Substitutions in a minibinder against a DUF7793 domain-containing protein from Aureispira

Target sequence: MEYSTRSLKIIVRPDNIVEVSTRKDWDQPDTLETAKENAEAMQKIIRGKRMAVLSYVPDQYISKDVMAYYDSIESDEVANALIANSFGAKLIVNAFLRLTGRSLGSTEKGKGPMKVFSKKEEAVRWLLEILAETK

Starting minibinder: MTLEELYEKAKKAVARMKNNLVPDDFYLGKYEYKNVILWVYYQDGKVFAVYEPKPGKEISEEEIRQIKQVIKDVEKETGAEVTVRRNN

Here is the predicted structure of the unmutated complex.
């Protein structure tokens, strides 16, 4: 199934991986307003289900306020895999980690583990391993 | 995008970075010109310009000269120091 917000394309896969990417027709940085819209859409999709997230890191500017907002919210996904395969996307990930003080692979503030990948296949394999774990 | 459009976008971004109009310690712009992707970013008080080919493409020496000249012109107009390099 496919869903969208102003800035996001969201694909719910049959294997319970939710793929998230920036819409092709969206060329502006997210604001707090669009970030909240994005978070609400994701919460509605994931709520009450066992799902993992595959996020394609944007290679456009994300403000400190938006990064902090995403870090501050509660979410139900069992794991989050970040795809960073461009120079810009890798810079964005680095900025996020510096801002939040977060360690990759750790769980924090009731959130599932987060890992960064260059290749989709590796990210999907990791997410499926997590999803296959017993509660 | 034309070379003039690239210059104007890069100039605007670098001017914002130099004048501390960027609200965070980090800013990133992505620009495309022919087979080139140009990243312009501000980090730790410094301005960087990094260029690379688009995926699956090669860039010519002319394209490289044009990018480098755009950045030199931006430096002159803004007064900013911009560290330029090719991404590996």
């Amino acid at each position: 199934m496919e869903y969208s917000t102003r800035s996001l394309k969201i694909i719910v896969r049959p294997d319970n991986i939710v793929e998230v990417s920036t819409r092709k027709d969206w060329d502006q940085p997210d604001t707090l307003e669009t970030a909240k819209e994005n978070a609400e859409a994701m919460q509605k999709i994931i709520r009450g289900k066992r799902m993992a997230v595959l996020s394609y890191v944007p290679d456009q500017y994300i403000s400190k306020d938006v990064m902090a907002y995403y870090d501050s919210i509660e979410s139900d996904e069992v794991a989050n895999a970040l795809i960073a395969n461009s120079f810009g996307a890798k810079l964005i990930v680095n900025a996020f980690l510096r801002l939040t003080g977060r360690s990759l692979g750790s769980t924090e503030k009731g959130k599932g583990p987060m890992k960064v990948f260059s290749k989709k296949e590796e990210a999907v394999r990791w997410l499926l391993e997590i999803l296959a774990e017993t509660k | 995008m034309t070379l003039e459009e690239l210059y104007e976008k890069a100039k605007k971004a670098v001017a914002r970075m130099k004048n501390n109009l960027v609200p965070d310690d980090f800013y990133l712009g992505k620009y495309e010109y022919k087979n080139v992707i140009l990243w312009v970013y501000y980090q730790d008080g410094k301005v960087f310009a990094v260029y690379e080919p688009k995926p699956g493409k090669e860039i010519s020496e002319e394209e490289i000269r044009q990018i480098k000249q755009v950045i030199k012109d931006v430096e002159k107009e803004t007064g900013a120091e911009v560290t330029v390099r090719r991404n590996n």

All structures and binding outcomes here came from computational prediction, and none was measured.

Step 1. With tyrosine in place of Trp39 and isoleucine in place of Tyr41, binding was predicted to be far poorer. These neighboring strand residues had covered the target's Asp59, Ser86, Phe87, Gly88 and Leu91. Smaller side chains may have left that patch exposed, but the variant could not be placed reliably. The starting sequence remained the best design so far.

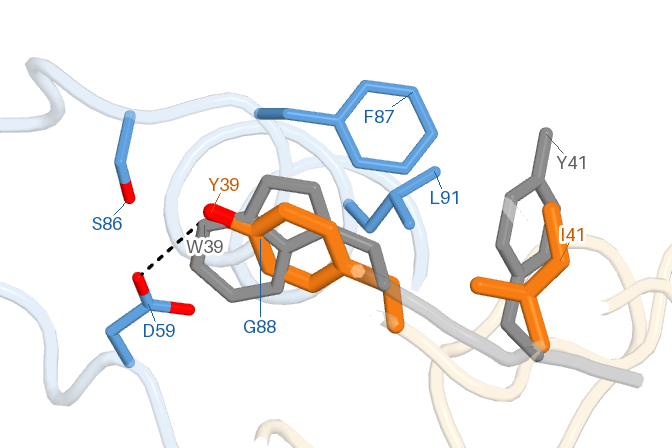
Tyrosine at 39 and isoleucine at 41 near target Asp59, Phe87 and Leu91, with old side chains gray, new ones orange and target residues blue. Dashes in these pictures mark polar contacts in a single prediction; the text goes by what most predictions agree on, which may be fewer bonds.

Step 2. For tryptophan in place of Tyr27, threonine in place of Leu28 and asparagine in place of Glu52, the predicted verdict was strongly unfavorable. Tyr27 had rested against target Tyr61 and Leu28 against Gly88 and Ile92, while Glu52 grazed Phe87. Threonine offered less nonpolar surface than leucine, though without a trustworthy pose the cause stayed uncertain. The variant was dropped.

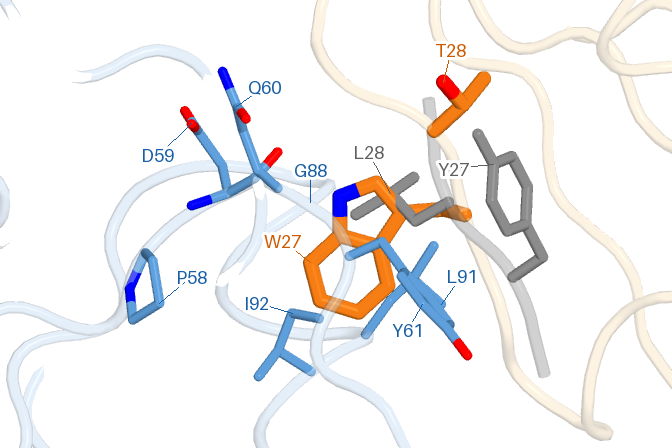
Tryptophan at 27 and threonine at 28, overlaid on the earlier pose near target Tyr61, Gly88 and Ile92.

Step 3. Leucine in place of Asp24 and asparagine in place of Gln43, set against the best design so far, left the predicted advantage with the existing design. Leu24, like the aspartate, only brushed target Lys64, and Asn43 gained a hydrogen bond to target Arg98. Removing a negative charge near the lysine may have outweighed that gain.

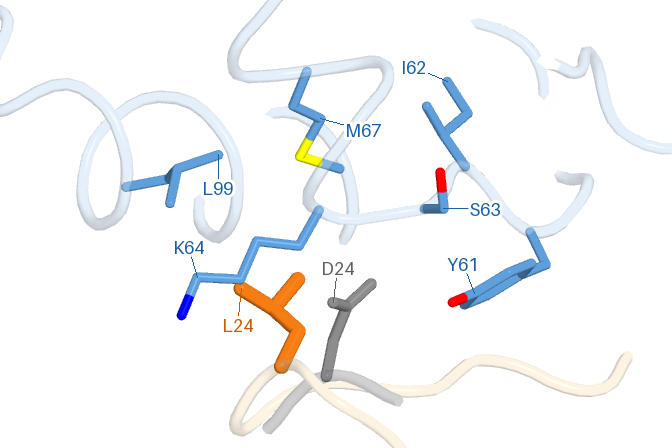
Leucine at 24 near target Tyr61 and Lys64.

Step 4. When methionine went in place of Arg16 and histidine in place of Phe48, predicted binding held steady. Neither position had a lasting target contact before or after. A backbone hydrogen bond appeared between binder Asp24 and target Lys64, but the pair was not kept.

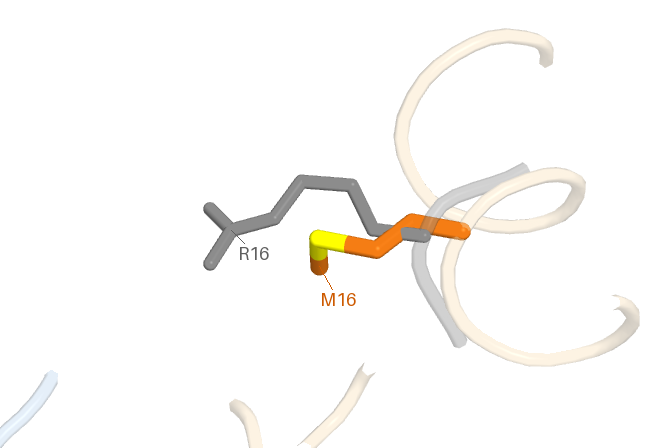
Methionine at 16, with no target residue close enough to draw.

Step 5. Alanine in place of Arg16, arginine in place of Gly29 and glutamate in place of Lys76 made for a better predicted binder. None touched the target steadily, yet binder Asp24 and Phe26 now packed against target Tyr61, and Asp25 formed a salt bridge with target Lys64. The effect seemed indirect, perhaps a better-seated loop, and could not be assigned to one substitution. This became the best design so far.

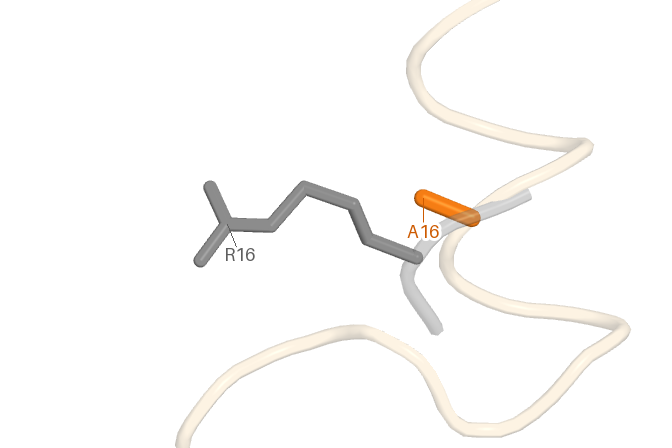
Alanine at 16, with no target residue close enough to draw.

Step 6. The variant with isoleucine in place of Pro23 and tryptophan in place of Asp24 was dropped, with weaker predicted binding. Ile23 gave up proline's packing on target Tyr61. Trp24 still hydrogen bonded to Tyr61 and reached target Leu99, but lost aspartate's bond to the Lys64 backbone. The binder's Asp25 salt bridge also went, suggesting a disturbed loop.

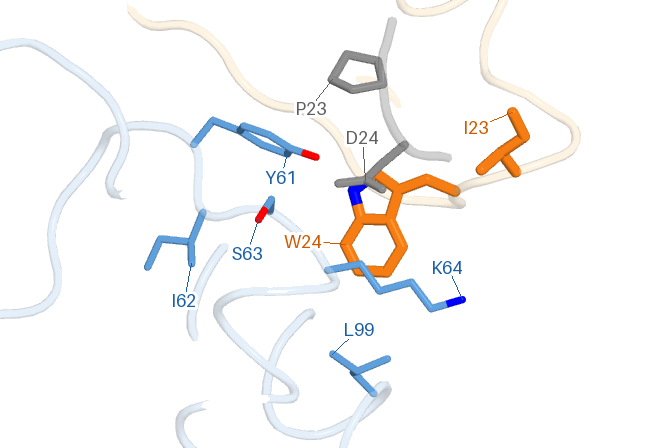
Isoleucine at 23 and tryptophan at 24 near target Tyr61, Lys64 and Leu99.

Step 7. With threonine in place of Asp24 and tryptophan in place of Val50, binding was expected to be much poorer. Thr24 made neither of aspartate's hydrogen bonds and only skimmed target Tyr61 and Lys64. Trp50 still met target Phe87, but its bulk may have crowded the site, since binder Asn87 lost that ring and Trp39 lost target Ser86. Neither substitution was kept.

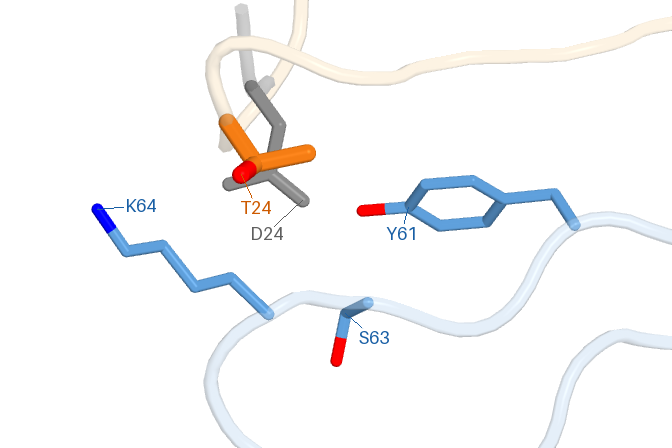
Threonine at 24 near target Tyr61 and Lys64.

Step 8. For lysine in place of Pro23, histidine in place of Tyr41 and histidine in place of Glu52, the computed verdict was strongly unfavorable. Lys23 traded packing on target Tyr61 for a salt bridge with target Asp65, while the binder's Asp25 bridge broke and His52 left target Phe87. His41 still touched target Phe87 and Leu91, though its smaller, more polar ring probably suited them less. The variant was discarded.

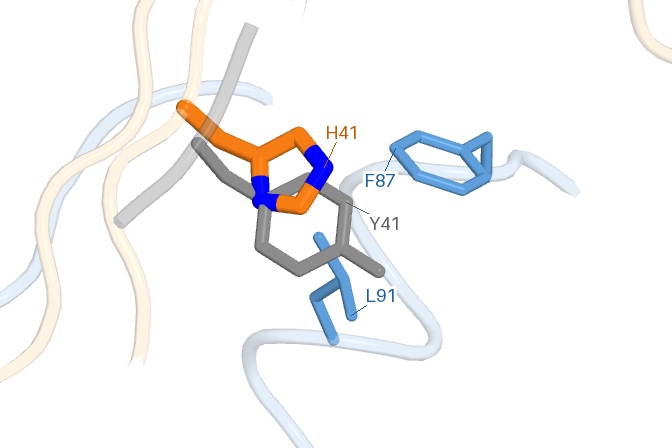
Histidine at 41 beside target Phe87 and Leu91.

Step 9. Tryptophan in place of Pro23 and phenylalanine in place of Tyr41, compared with the best design so far, left the existing design ahead in predicted binding. Phe41 preserved tyrosine's packing partners, whereas Trp23 and binder residues 24 and 26 all stopped packing on target Tyr61. This suggested that proline's rigid backbone had helped shape the loop, although the missing tyrosine hydroxyl could also have mattered.

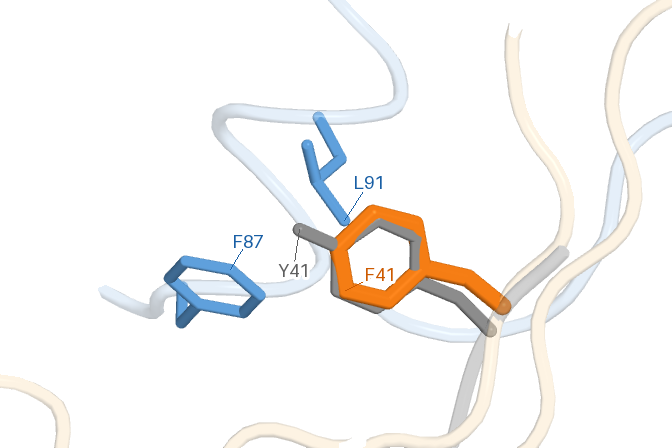
Phenylalanine at 41 beside target Phe87 and Leu91.

Step 10. When methionine went in place of Tyr41 and lysine in place of Val50, predicted binding became far looser. Both still reached target Phe87, and Met41 also reached Leu91, so the contacts alone did not explain it. A flexible chain and a charge were plausibly poor partners for this hydrophobic patch. Neither was carried forward.

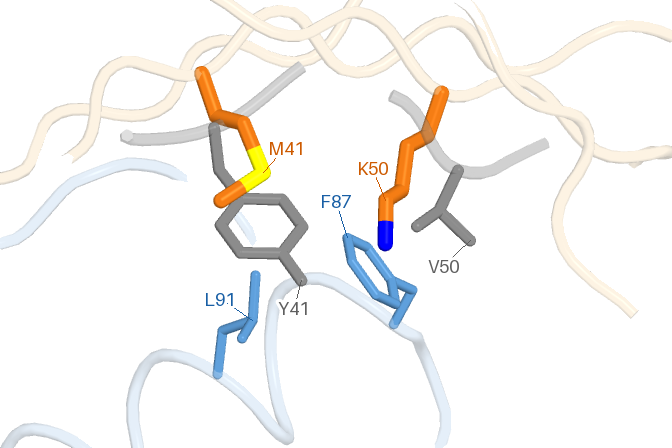
Methionine at 41 and lysine at 50 near target Phe87 and Leu91.

Step 11. Glutamine in place of Tyr27, phenylalanine in place of Leu28 and tyrosine in place of Glu52 made for a worse predicted binder. The pose shifted, and Phe28 moved from the target's Gly88 and Ile92 to its Tyr61, Leu91 and Ala95. Tyr52 hydrogen bonded to target Asp59 and packed on Phe87. These contacts apparently did not compensate for binder positions 23, 24 and 27 losing their hold on Tyr61, and the variant was set aside.

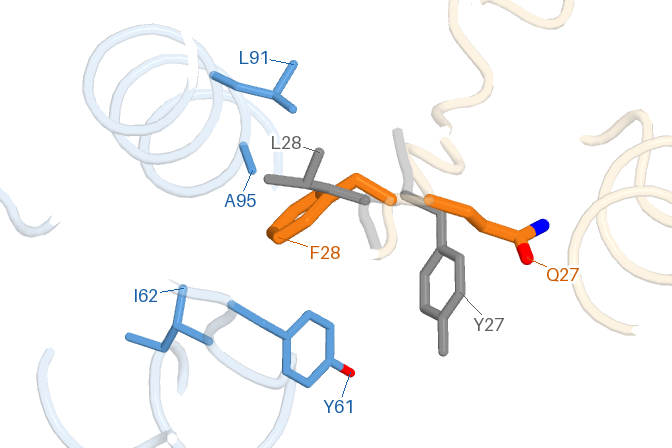
Glutamine at 27 and phenylalanine at 28 near target Tyr61, Leu91 and Ala95, with the old binder overlaid on the new pose.

Step 12. The variant with lysine in place of Leu21 and leucine in place of Tyr42 was kept, with better predicted binding. Neither the loop position, 21, nor the strand position, 42, had a stable target contact in either form, so the contacts left the gain unexplained. This became the best design so far.

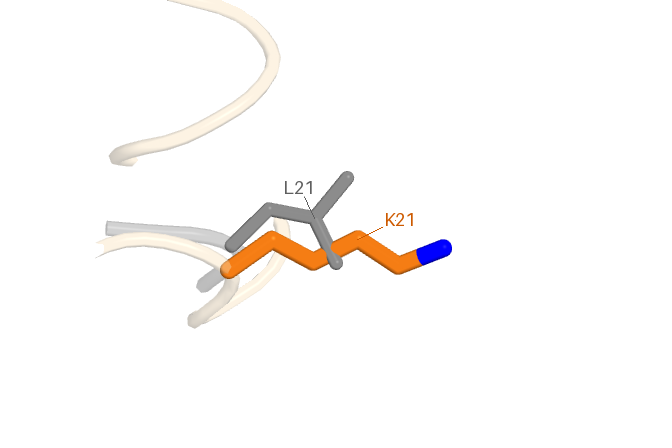
Lysine at 21, with no target residue close enough to draw.

Step 13. With leucine in place of Lys30 and leucine in place of Tyr41, binding was predicted to be far poorer. Uncharged Leu30 could not keep the salt bridge to target Asp59, and Leu41 retained target Phe87 but lost Leu91. The binder shifted, with its Asp25 taking over from Asp24 at target Tyr61. Both substitutions were rejected.

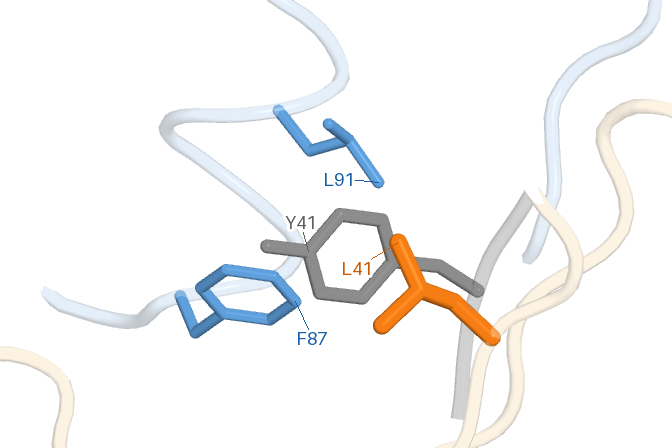
Leucine at 41 near target Phe87 and Leu91.

Step 14. For methionine in place of Tyr27 and tyrosine in place of Glu52, the modelled verdict was strongly unfavorable. Tyr52 packed more fully on target Phe87, but the pose moved, Met27 lost target Tyr61 and binder Asp24 lost its hydrogen bonds. As in step 11, removing the ring at 27 while adding one at 52 seemed to unseat the loop. The variant was dropped.

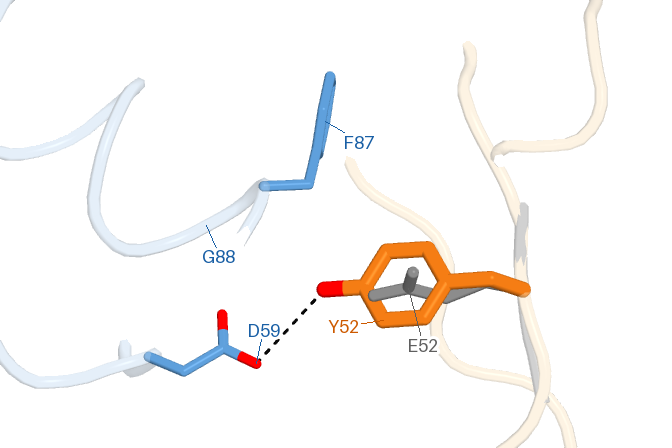
Tyrosine at 52 near target Asp59 and Phe87, with the old binder overlaid on the new pose.

Step 15. Lysine in place of Asp24 and aspartate in place of Glu52, weighed against the best design so far, gave the existing design the predicted advantage. Lys24 lost all of aspartate's contacts, possibly through repulsion from target Lys64. The shorter Asp52 lost only a slight touch on target Phe87.

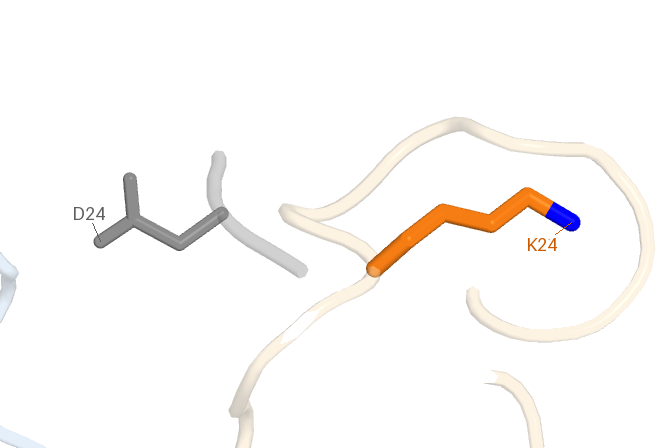
Lysine at 24, with the old binder overlaid on the new pose and no target residue close enough to draw.

Step 16. When lysine went in place of Pro23 and phenylalanine in place of Glu52, predicted binding became much looser. The original residues had only grazed target Tyr61 and Phe87, respectively. No dependable pose emerged to explain the loss, and the variant was discarded.

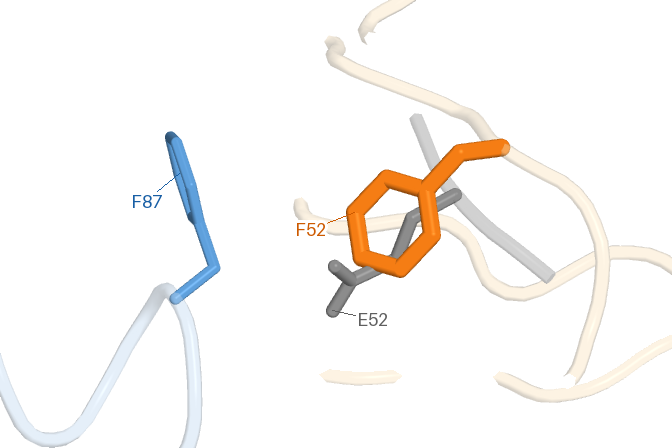
Phenylalanine at 52 near target Phe87.

Step 17. Aspartate in place of Glu52 and histidine in place of Val84 made for a better predicted binder. Asp52 still just brushed target Phe87, His84 stayed clear of the target, and binder Trp39 lost its packing on target Asp59, none of which explained the gain. Tolerance of Asp52 here pointed to Lys24 as the likelier problem in step 15. This became the best design so far.

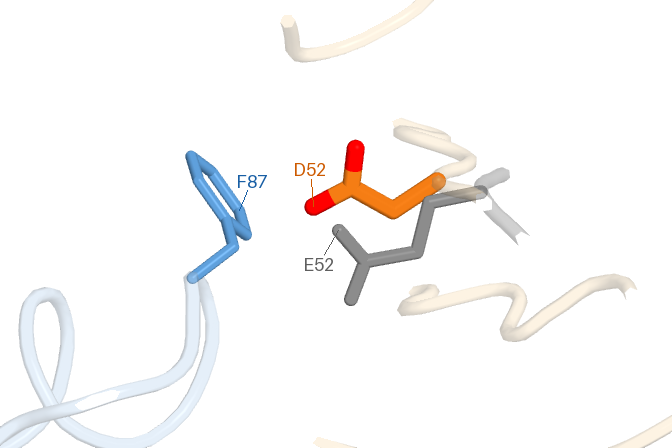
Aspartate at 52 near target Phe87.

Step 18. The variant with proline in place of Asp24 and glutamate in place of Tyr27 was dropped, with far weaker predicted binding. Pro24 touched target Leu99 but lacked aspartate's hydrogen-bonding groups, and the binder's Asp25 salt bridge disappeared. Glu27, joined by binder Arg29, still lay against target Tyr61, though it could offer no aromatic packing.

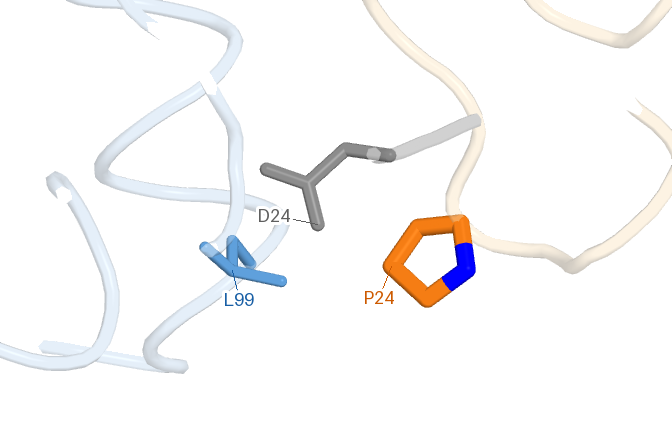
Proline at 24 near target Leu99, with the old binder overlaid on the new pose.

The best design overall came from step 17 and carried Ala16, Lys21, Arg29, Leu42, Asp52, Glu76 and His84. It was predicted to bind far better than the start, with a confidently modelled interface.

Final sequence: MTLEELYEKAKKAVAAMKNNKVPDDFYLRKYEYKNVILWVYLQDGKVFAVYDPKPGKEISEEEIRQIKQVIKDVEEETGAEVTHRRNN

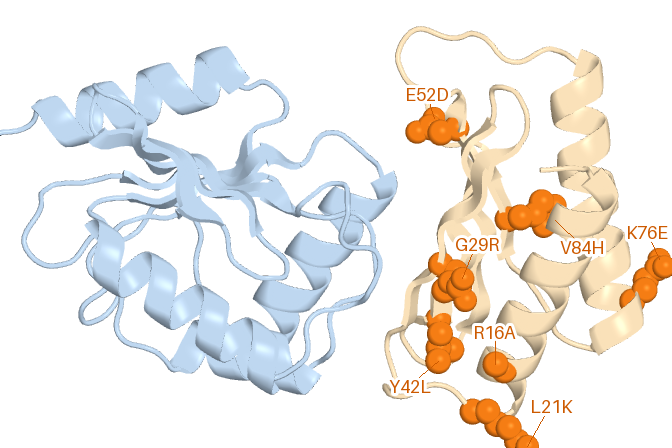
The final complex, with the target pale blue, the binder pale orange and side chains differing from the start shown as orange spheres.

The predictions favored aromatic and nonpolar side chains over the target's helical patch: binder Trp39 and Tyr41, with the compact Val50 and a contact from Asn87, around target Phe87; Phe26 against Leu91, Ile92 and Ala95; and Leu28 against Gly88 and Ile92. At target Tyr61 and Lys64, they favored a loop containing Pro23, a hydrogen-bonding Asp24 and an acidic Asp25, followed by the ring of Tyr27. Complementary charges completed the modelled interface, with binder Lys30 meeting target Asp59 and binder Asp44 meeting target Arg98.

They disfavored variants that replaced Pro23, Asp24, Tyr27 or Tyr41, put bulk or charge at 50, or put a ring at 52. Because substitutions always came in groups, these preferences remained inferences. Every predicted gain came from leaving the main contact residues intact and changing positions at the edge of the interface or away from it.